Nanobody substitutions against a Micromonospora DUF664 protein

The target is a DUF664 domain-containing protein from Micromonospora, possibly a single domain of it.

Target sequence: MSLRTYAADEREMLLVFLQRQRDQVVCGVADFPEDARRVATPNGLTVPRLVCHLRDVERCWLRRWFAGEKDLAAFGLDTDDLGVPPTPDRVPLPELVEAYVAESRRCDEVVAAHGLDDVAANGRHTLRWILHHLVAETARHLGHLDLLREAAAGGPADGPVDGGATVITPAPAVRPRTGASPR

Starting nanobody (VHH), numbered sequentially along the chain: QVQLVESGGGLVQPGGSLRLSCAASGFTFKRGIMGWYRQAPGKQRELVARFYNGKFKDYADSVKGRFTISGDNAKNTVYLQMNSLKPEDTAVYYCNALPFGGGGSGDGYEYWGQGTQVTVSS

A model of the two together, with the target as the first chain:
Amino acid sequence: MSLRTYAADEREMLLVFLQRQRDQVVCGVADFPEDARRVATPNGLTVPRLVCHLRDVERCWLRRWFAGEKDLAAFGLDTDDLGVPPTPDRVPLPELVEAYVAESRRCDEVVAAHGLDDVAANGRHTLRWILHHLVAETARHLGHLDLLREAAAGGPADGPVDGGATVITPAPAVRPRTGASPR
Amino acid sequence: QVQLVESGGGLVQPGGSLRLSCAASGFTFKRGIMGWYRQAPGKQRELVARFYNGKFKDYADSVKGRFTISGDNAKNTVYLQMNSLKPEDTAVYYCNALPFGGGGSGDGYEYWGQGTQVTVSS
Repeated sequence: MSLRTYAADEREMLLVFLQRQRDQVVCGVADFPEDARRVATPNGLTVPRLVCHLRDVERCWLRRWFAGEKDLAAFGLDTDDLGVPPTPDRVPLPELVEAYVAESRRCDEVVAAHGLDDVAANGRHTLRWILHHLVAETARHLGHLDLLREAAAGGPADGPVDGGATVITPAPAVRPRTGASPR
Repeated sequence: QVQLVESGGGLVQPGGSLRLSCAASGFTFKRGIMGWYRQAPGKQRELVARFYNGKFKDYADSVKGRFTISGDNAKNTVYLQMNSLKPEDTAVYYCNALPFGGGGSGDGYEYWGQGTQVTVSS
């Protein structure tokens, strides 16, 4: 096996590093139990919300702002029959992962068609900048995923019973983000 | 040392089936990503299927519904069952692995097999 990633140019390294982060997110979610889907960080981030967010981040940065595609929903599912935008809280994890992976492949088509110095349709960012941002953003949330997986596997320890037990509070419902810039 | 050995390629008529095998040593496929890629003459290598932590399966659109990736834990082997083969499926098929090491001691490298030829021709 050659050391291809070590000797690769900047473009290849950016794409490999981004794909490595995506792959680790998928691995981390693939065996995450559905009955722990409401385990949350203190600020309400859950595994379903994290996956949905990462899919939206790629869609917004590469397709909406870089490529200038219009009418992209933040999450790719149609509204349900009640006219309410779908939320990740009610979507099975395998379906959320499938949507994330499909979005990644669609975004790769955009990247393949452009050079690193091409400027986004929004006039503010190069593709180079966007790819660096996506690597950092995905890696940061992979860290959050690691913590969520740890919490789900161990849960809060039974504390002393002198005043109560430690509990994990379910995350509140998150309103779908529409038209907003991803963070 | 991680080592991947592909087998099962060959010549088959359109509509036929083949099963590719990838025997792994040096890691278990339940703790990483195994994948199949292919490269046709004059074309770029492309993803066919990925198998994440022995659970999540992902397929290229061109093979979805026809190809199935699977694994055998006892043999530490990943398979690609290819049904309804078309001339467009003619390529060298490569097994790929990205093992995740524990405790930060993994080597971090992506590994490839030598490839196995699949030819779909009347």

Nothing here was tested at the bench, so all structures and effects on binding are a model's predictions.

The first mutant carries Y52R, in CDR2, where the tyrosine hydrogen-bonds to target D23 and lies against D23, V26 and C27. It ranks far worse than the starting design, which remains the baseline. No reliable pose emerges. Arginine might pair with an aspartate, but it probably cannot replace a ring on this partly hydrophobic stretch of helix.

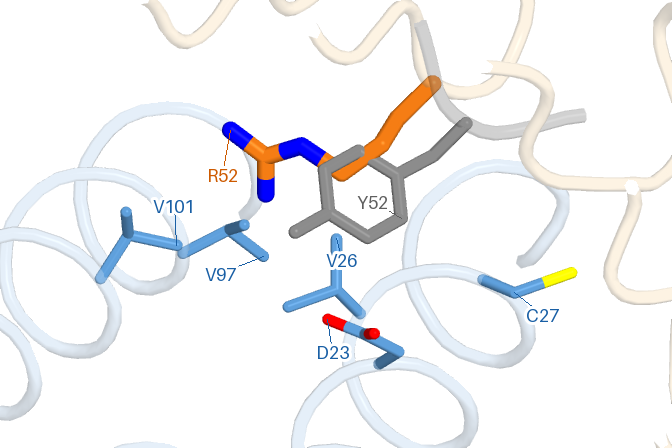
Y52R near target D23, V26 and C27, with the old side chain in gray, the new one in orange and target residues in blue. Only one of the repeated predictions is pictured each time, with dashes for its possible hydrogen bonds; the text counts only contacts that most of the models share.

G108A adds a methyl group to a CDR3 glycine whose backbone hydrogen-bonds to target R20. The mutant underperforms in silico and is dropped. Its pose is uncertain, but the loop may need a backbone shape or a close fit that only glycine allows.

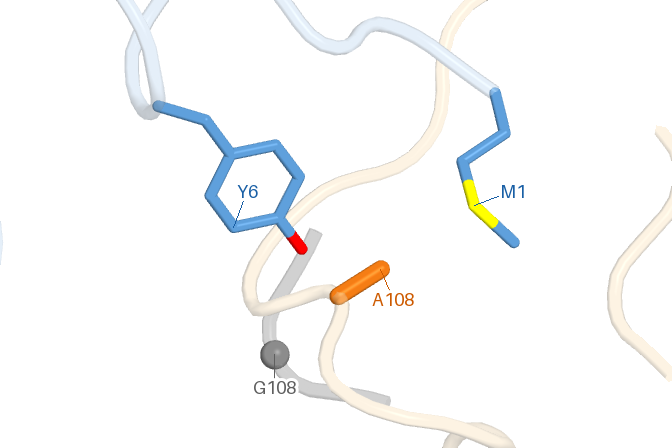
G108A with target M1 and Y6.

N53D and G108R come together. In CDR2, binder N53 touches target C27 and hydrogen-bonds to its backbone, while binder G108 bonds to target R20. The pair ranks far worse and is set aside. The model cannot place it with confidence. Either substitution could be responsible, since each puts a charge near a like one: the aspartate near target D31, the arginine near target R20.

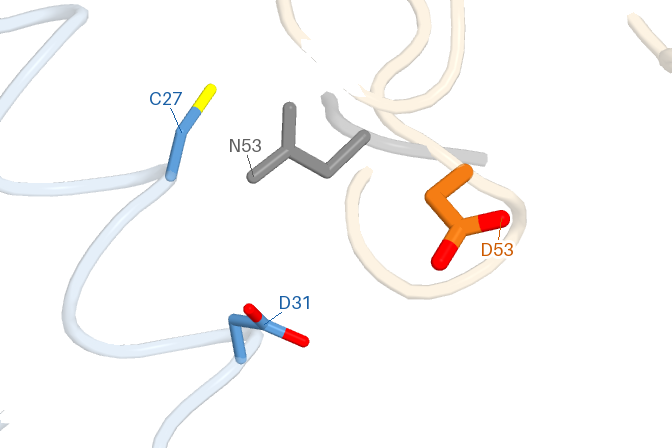
N53D with target C27 and D31.

F100N replaces a CDR3 phenylalanine that rests against target Q24 and C27. This mutant outperforms the baseline in silico and takes its place. The asparagine has no consistent contact, but binder N53 now touches target D31, and binder K55 forms a salt bridge with it. Removing the ring may let the neighboring loops settle more comfortably.

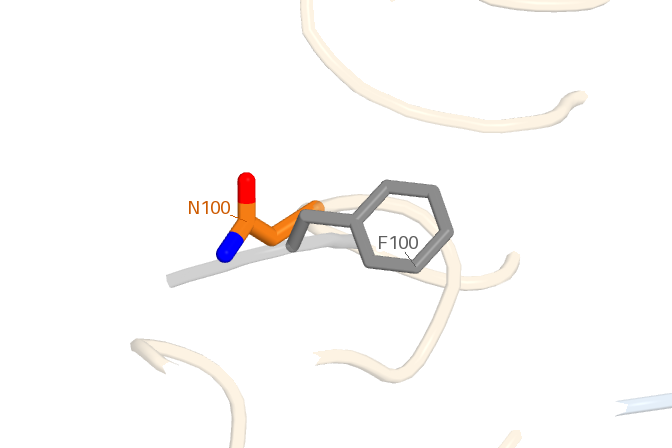
F100N, with the old binder laid onto the new pose and no target residue close enough to be drawn.

Y52L swaps the tyrosine lying on target D23, V26 and C27 for a smaller, nonpolar residue. The result ranks worse, and the tyrosine stays. Leucine reaches the same residues without the hydrogen bond to D23, and the pose moves. Binder K55 and Y59 gain hydrogen bonds to target A30 and R105, while contacts with target D31, V101 and S2 are lost. The flat ring probably helps set how the nanobody sits.

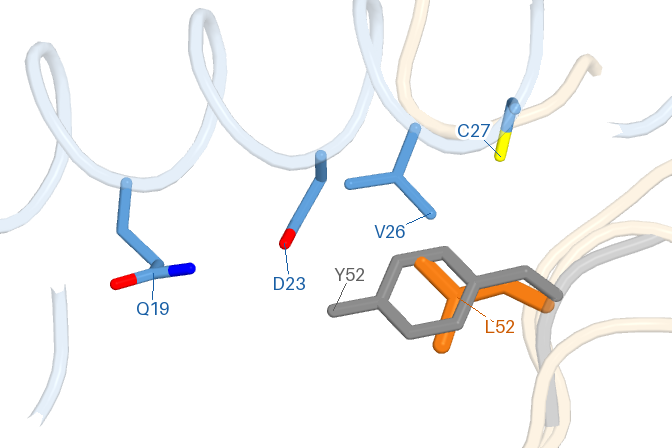
Y52L with target Q19, D23, V26 and C27.

F56W enlarges a CDR2 ring that lies among target V26, V97, E98 and V101. In silico it underperforms by a wide margin and is discarded. No dependable pose is found, perhaps because tryptophan is too large for this mostly hydrophobic patch between helices.

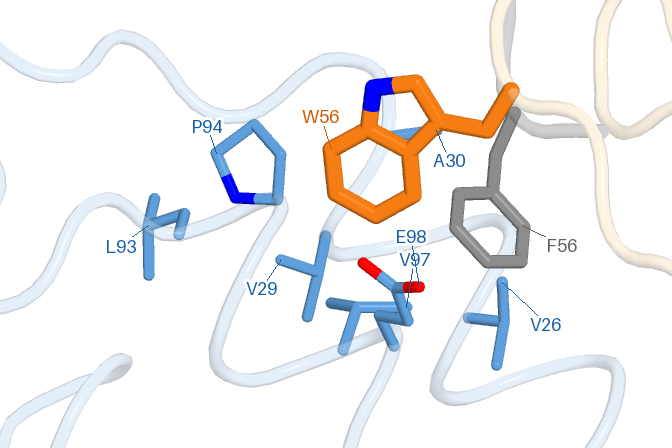
F56W with nearby target residues, including V26, A30, P94, V97 and E98.

The next mutant combines D58E and G104F. The CDR2 aspartate touches target V101 and forms a salt bridge with target R105, whereas the CDR3 glycine has no lasting contact. It ranks better, and both substitutions enter the baseline. Binder E58 keeps the aspartate's contacts, F104 lies against target F17 and R20, and G101 gains a backbone-to-backbone hydrogen bond with target Q24. The gain comes even though binder Y52 loses its hydrogen bond to target D23. The added aromatic surface is a plausible cause, but the longer acid may contribute too.

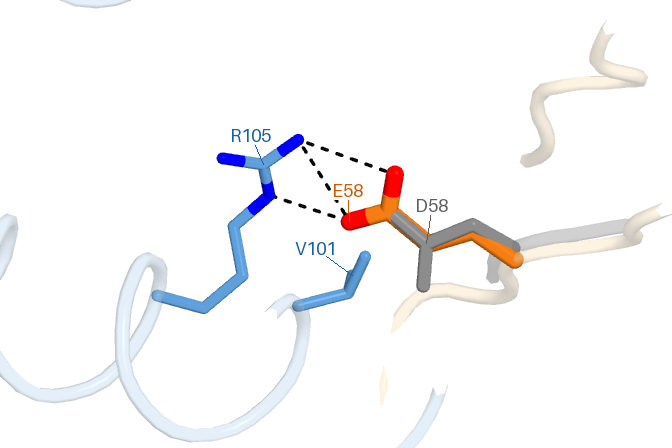
D58E with target V101 and R105.

L98K and D107E both fall in CDR3, where the leucine leans on target R20 and the aspartate makes no regular contact. Together they rank worse, so neither is kept. Binder K98 forms a salt bridge with target D23, and E107 stays unengaged. Binder K64 and G102 gain contacts, but Y52 leaves target D23 and G108 loses its bond to target R20. The new salt bridge may not repay the disturbance to its neighbors.

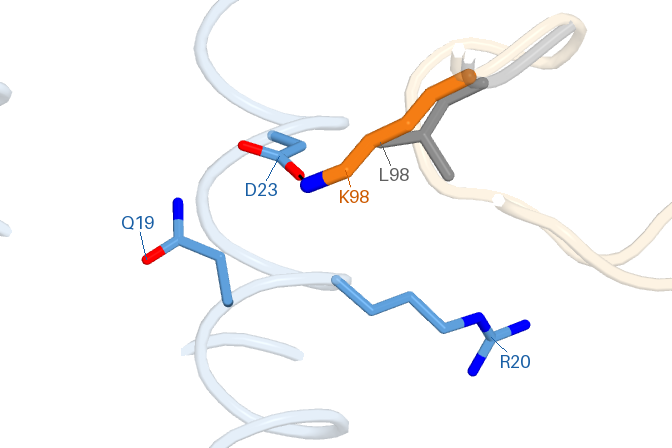
L98K with target Q19, R20 and D23.

N100F restores the original phenylalanine in place of an asparagine with no stable target contact. The mutant ranks far worse, and the baseline keeps N100. The ring touches target C27, but binder L98 and G108 lose their hold on target R20, and binder G101 loses its bond to target Q24. This agrees with the earlier F100N result and suggests that the ring keeps CDR3 from seating well.

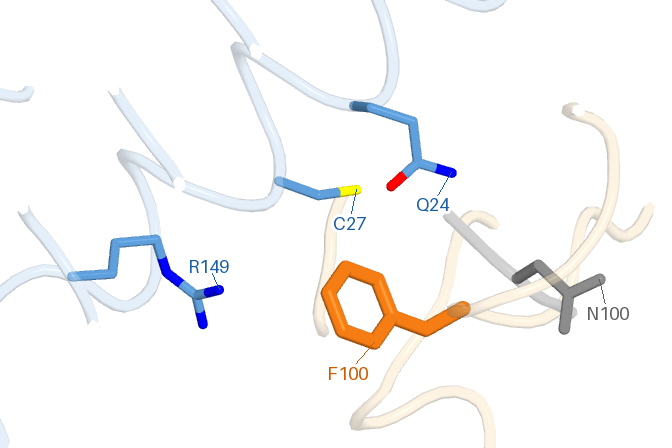
N100F with target Q24, C27 and R149.

R50S and Y52R change CDR2 together. Binder R50 forms a salt bridge with target D23 while sitting near the like charge of target R105, and binder Y52 covers target D23, V26 and C27. This mutant underperforms heavily in silico and is not carried forward. It has no trustworthy pose. Removing the neighboring arginine does not rescue Y52R, and the effect of R50S alone is unknown.

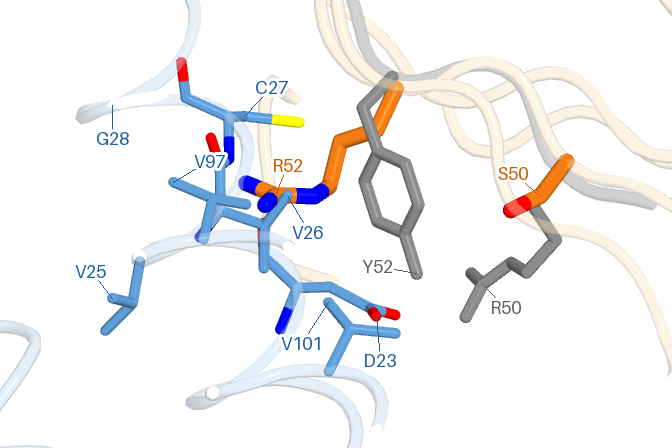
R50S and Y52R, with the mutant laid onto the baseline's pose, near target residues including D23, V26 and C27.

G102E and G103Y put side chains on CDR3 glycines that only graze target R20 and Q24, and in the case of G102 also target D23. The pair ranks worse, leaving the baseline unchanged. Binder E102 forms a salt bridge with target R149, and Y103 lies against target R20 and Q24. However, binder G101 loses its bond to target Q24, and F104 comes away from target F17. The added bulk seems to displace more useful contacts.

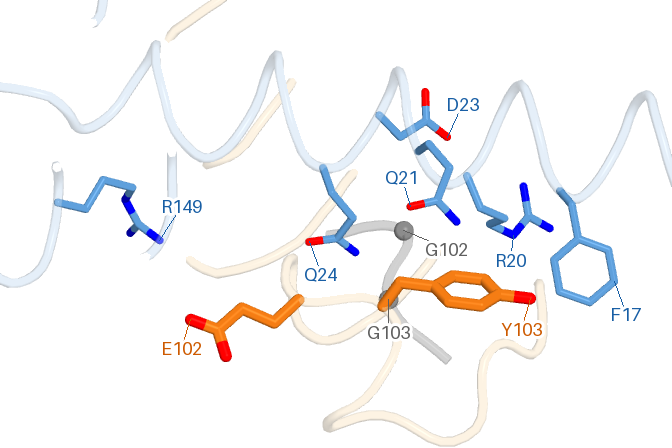
G102E and G103Y with target residues including F17, R20, Q24 and R149.

N53M and K55V make CDR2 less polar. In the baseline, the asparagine touches target C27 and hydrogen-bonds to its backbone and to target D31, while the lysine touches target A30 and forms a salt bridge with D31. The mutant ranks about level with the baseline and is not adopted. Binder M53 rests on target C27 and A30, and V55 on A30. Elsewhere, binder W112 reaches target M1 and Y52 leaves target D23. Nonpolar contact appears able to stand in for the polar bonds at this edge.

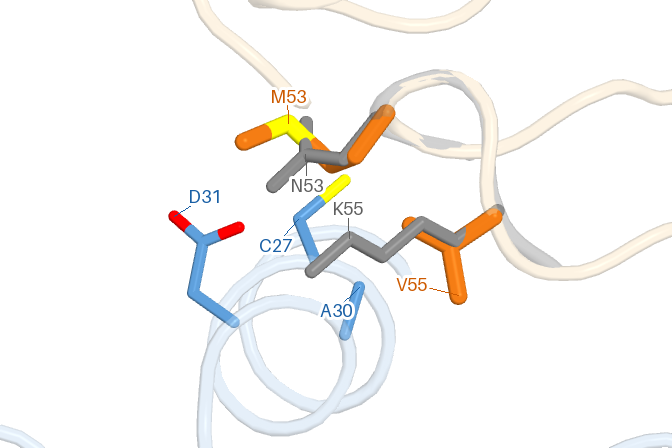
N53M and K55V with target C27, A30 and D31.

N53A trims that same asparagine, bonded to target C27 and D31, while G103S alters a glycine that brushes target R20 and Q24. This combination outperforms the baseline in silico, and both are kept. Binder A53 still touches target C27, and S103 remains marginal. Binder R31, in CDR1, takes over the salt bridge to target D31 from K55, although it also comes near the positive target R149. Binder Y111 reaches target M1, and E110 loses a salt bridge with target R4. The small alanine may leave room for the arginine, but the serine's share cannot be separated.

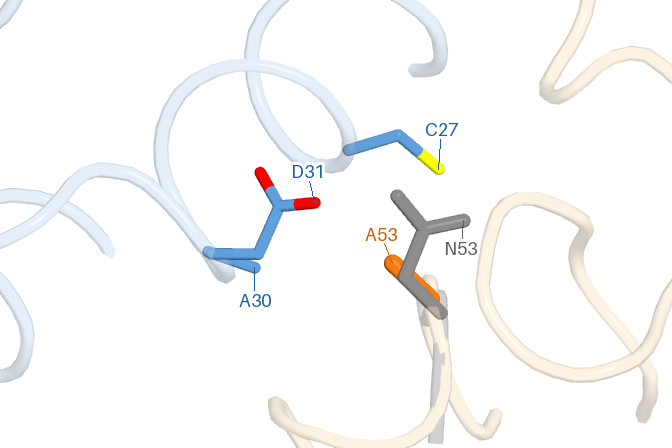
N53A with target C27, A30 and D31.

F56L and G101E alter the ring lying among target V26, V97, E98 and V101 and the glycine bonded to the backbone of target Q24. The ranking is far worse, and both are rejected. Binder L56 retains only target V97, and E101 makes no persistent contact. Either loss could explain the drop. Taken with F56W, it suggests that phenylalanine is about the right size for its patch.

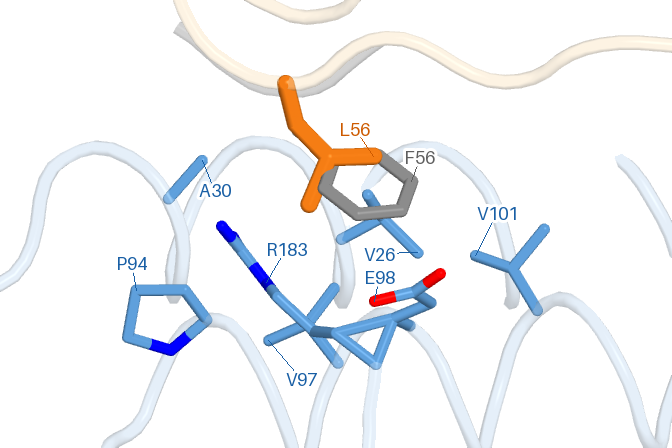
F56L with target residues including V26, V97, E98 and V101.

G102K and Y109K introduce lysines into CDR3. The glycine's backbone now hydrogen-bonds to target Q24, and the tyrosine lies against target L3 and Y6, hydrogen-bonding to the latter. The mutant underperforms in silico, so the baseline stands. Binder K102 only skims target Q24, K109 only skims target Y6, and the nanobody shifts. The salt bridge to target D31 passes from binder R31 back to K55, while G101 and F104 lose target Q24 and F17, respectively. Flexible, charged side chains probably substitute poorly for a close backbone approach and an aromatic contact.

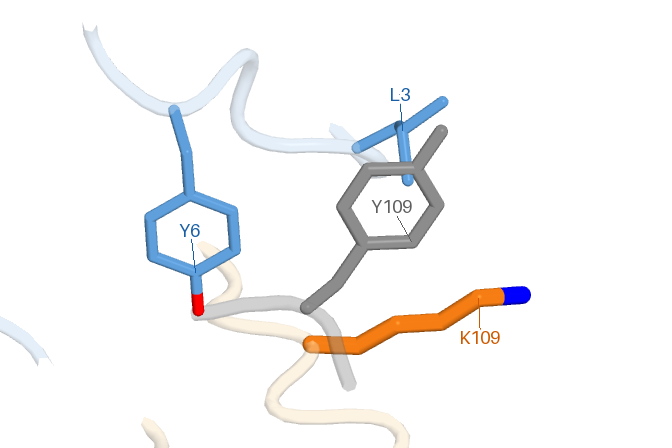
Y109K with target L3 and Y6.

The best design overall carries N53A, D58E, F100N, G103S and G104F. It ranks far better than the start, and its interface is predicted with confidence.

Final sequence: QVQLVESGGGLVQPGGSLRLSCAASGFTFKRGIMGWYRQAPGKQRELVARFYAGKFKEYADSVKGRFTISGDNAKNTVYLQMNSLKPEDTAVYYCNALPNGGSFSGDGYEYWGQGTQVTVSS

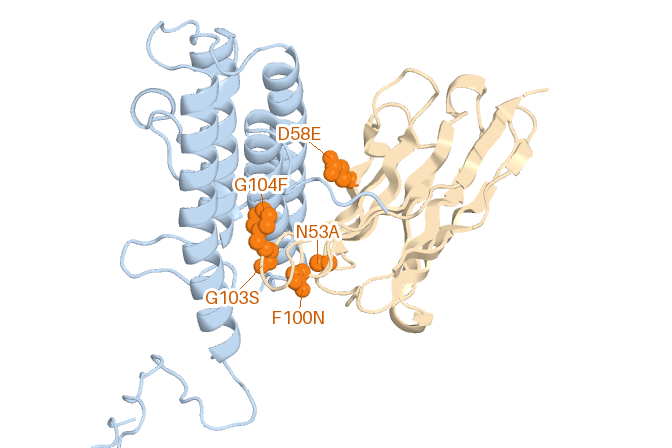
The whole final complex, with the target in pale blue, the binder in pale orange and the side chains that differ from the start as orange spheres.

The predictions favor a binder that covers the target's hydrophobic helical surface with well-fitted rings: Y52 over target D23, V26 and C27, and F56 among target V26, V97, E98 and V101. Around these, binder R50, E58 and R31 supply opposite charges for target D23, R105 and D31, and a small nonpolar residue suits position 53.

In CDR3, the predictions favor L98 and F104 against target R20, with F104 also reaching target F17, and Y109 against target L3 and Y6. Glycines at binder positions 101, 102 and 108 let the backbone bond to target Q24 and R20, though several of these preferences rest on paired substitutions. The things to avoid are phenylalanine at binder position 100, replacing or resizing the rings at 52 and 56, and bulky or charged side chains on those glycines. A new salt bridge is not expected to improve binding if it unseats the contacts around it.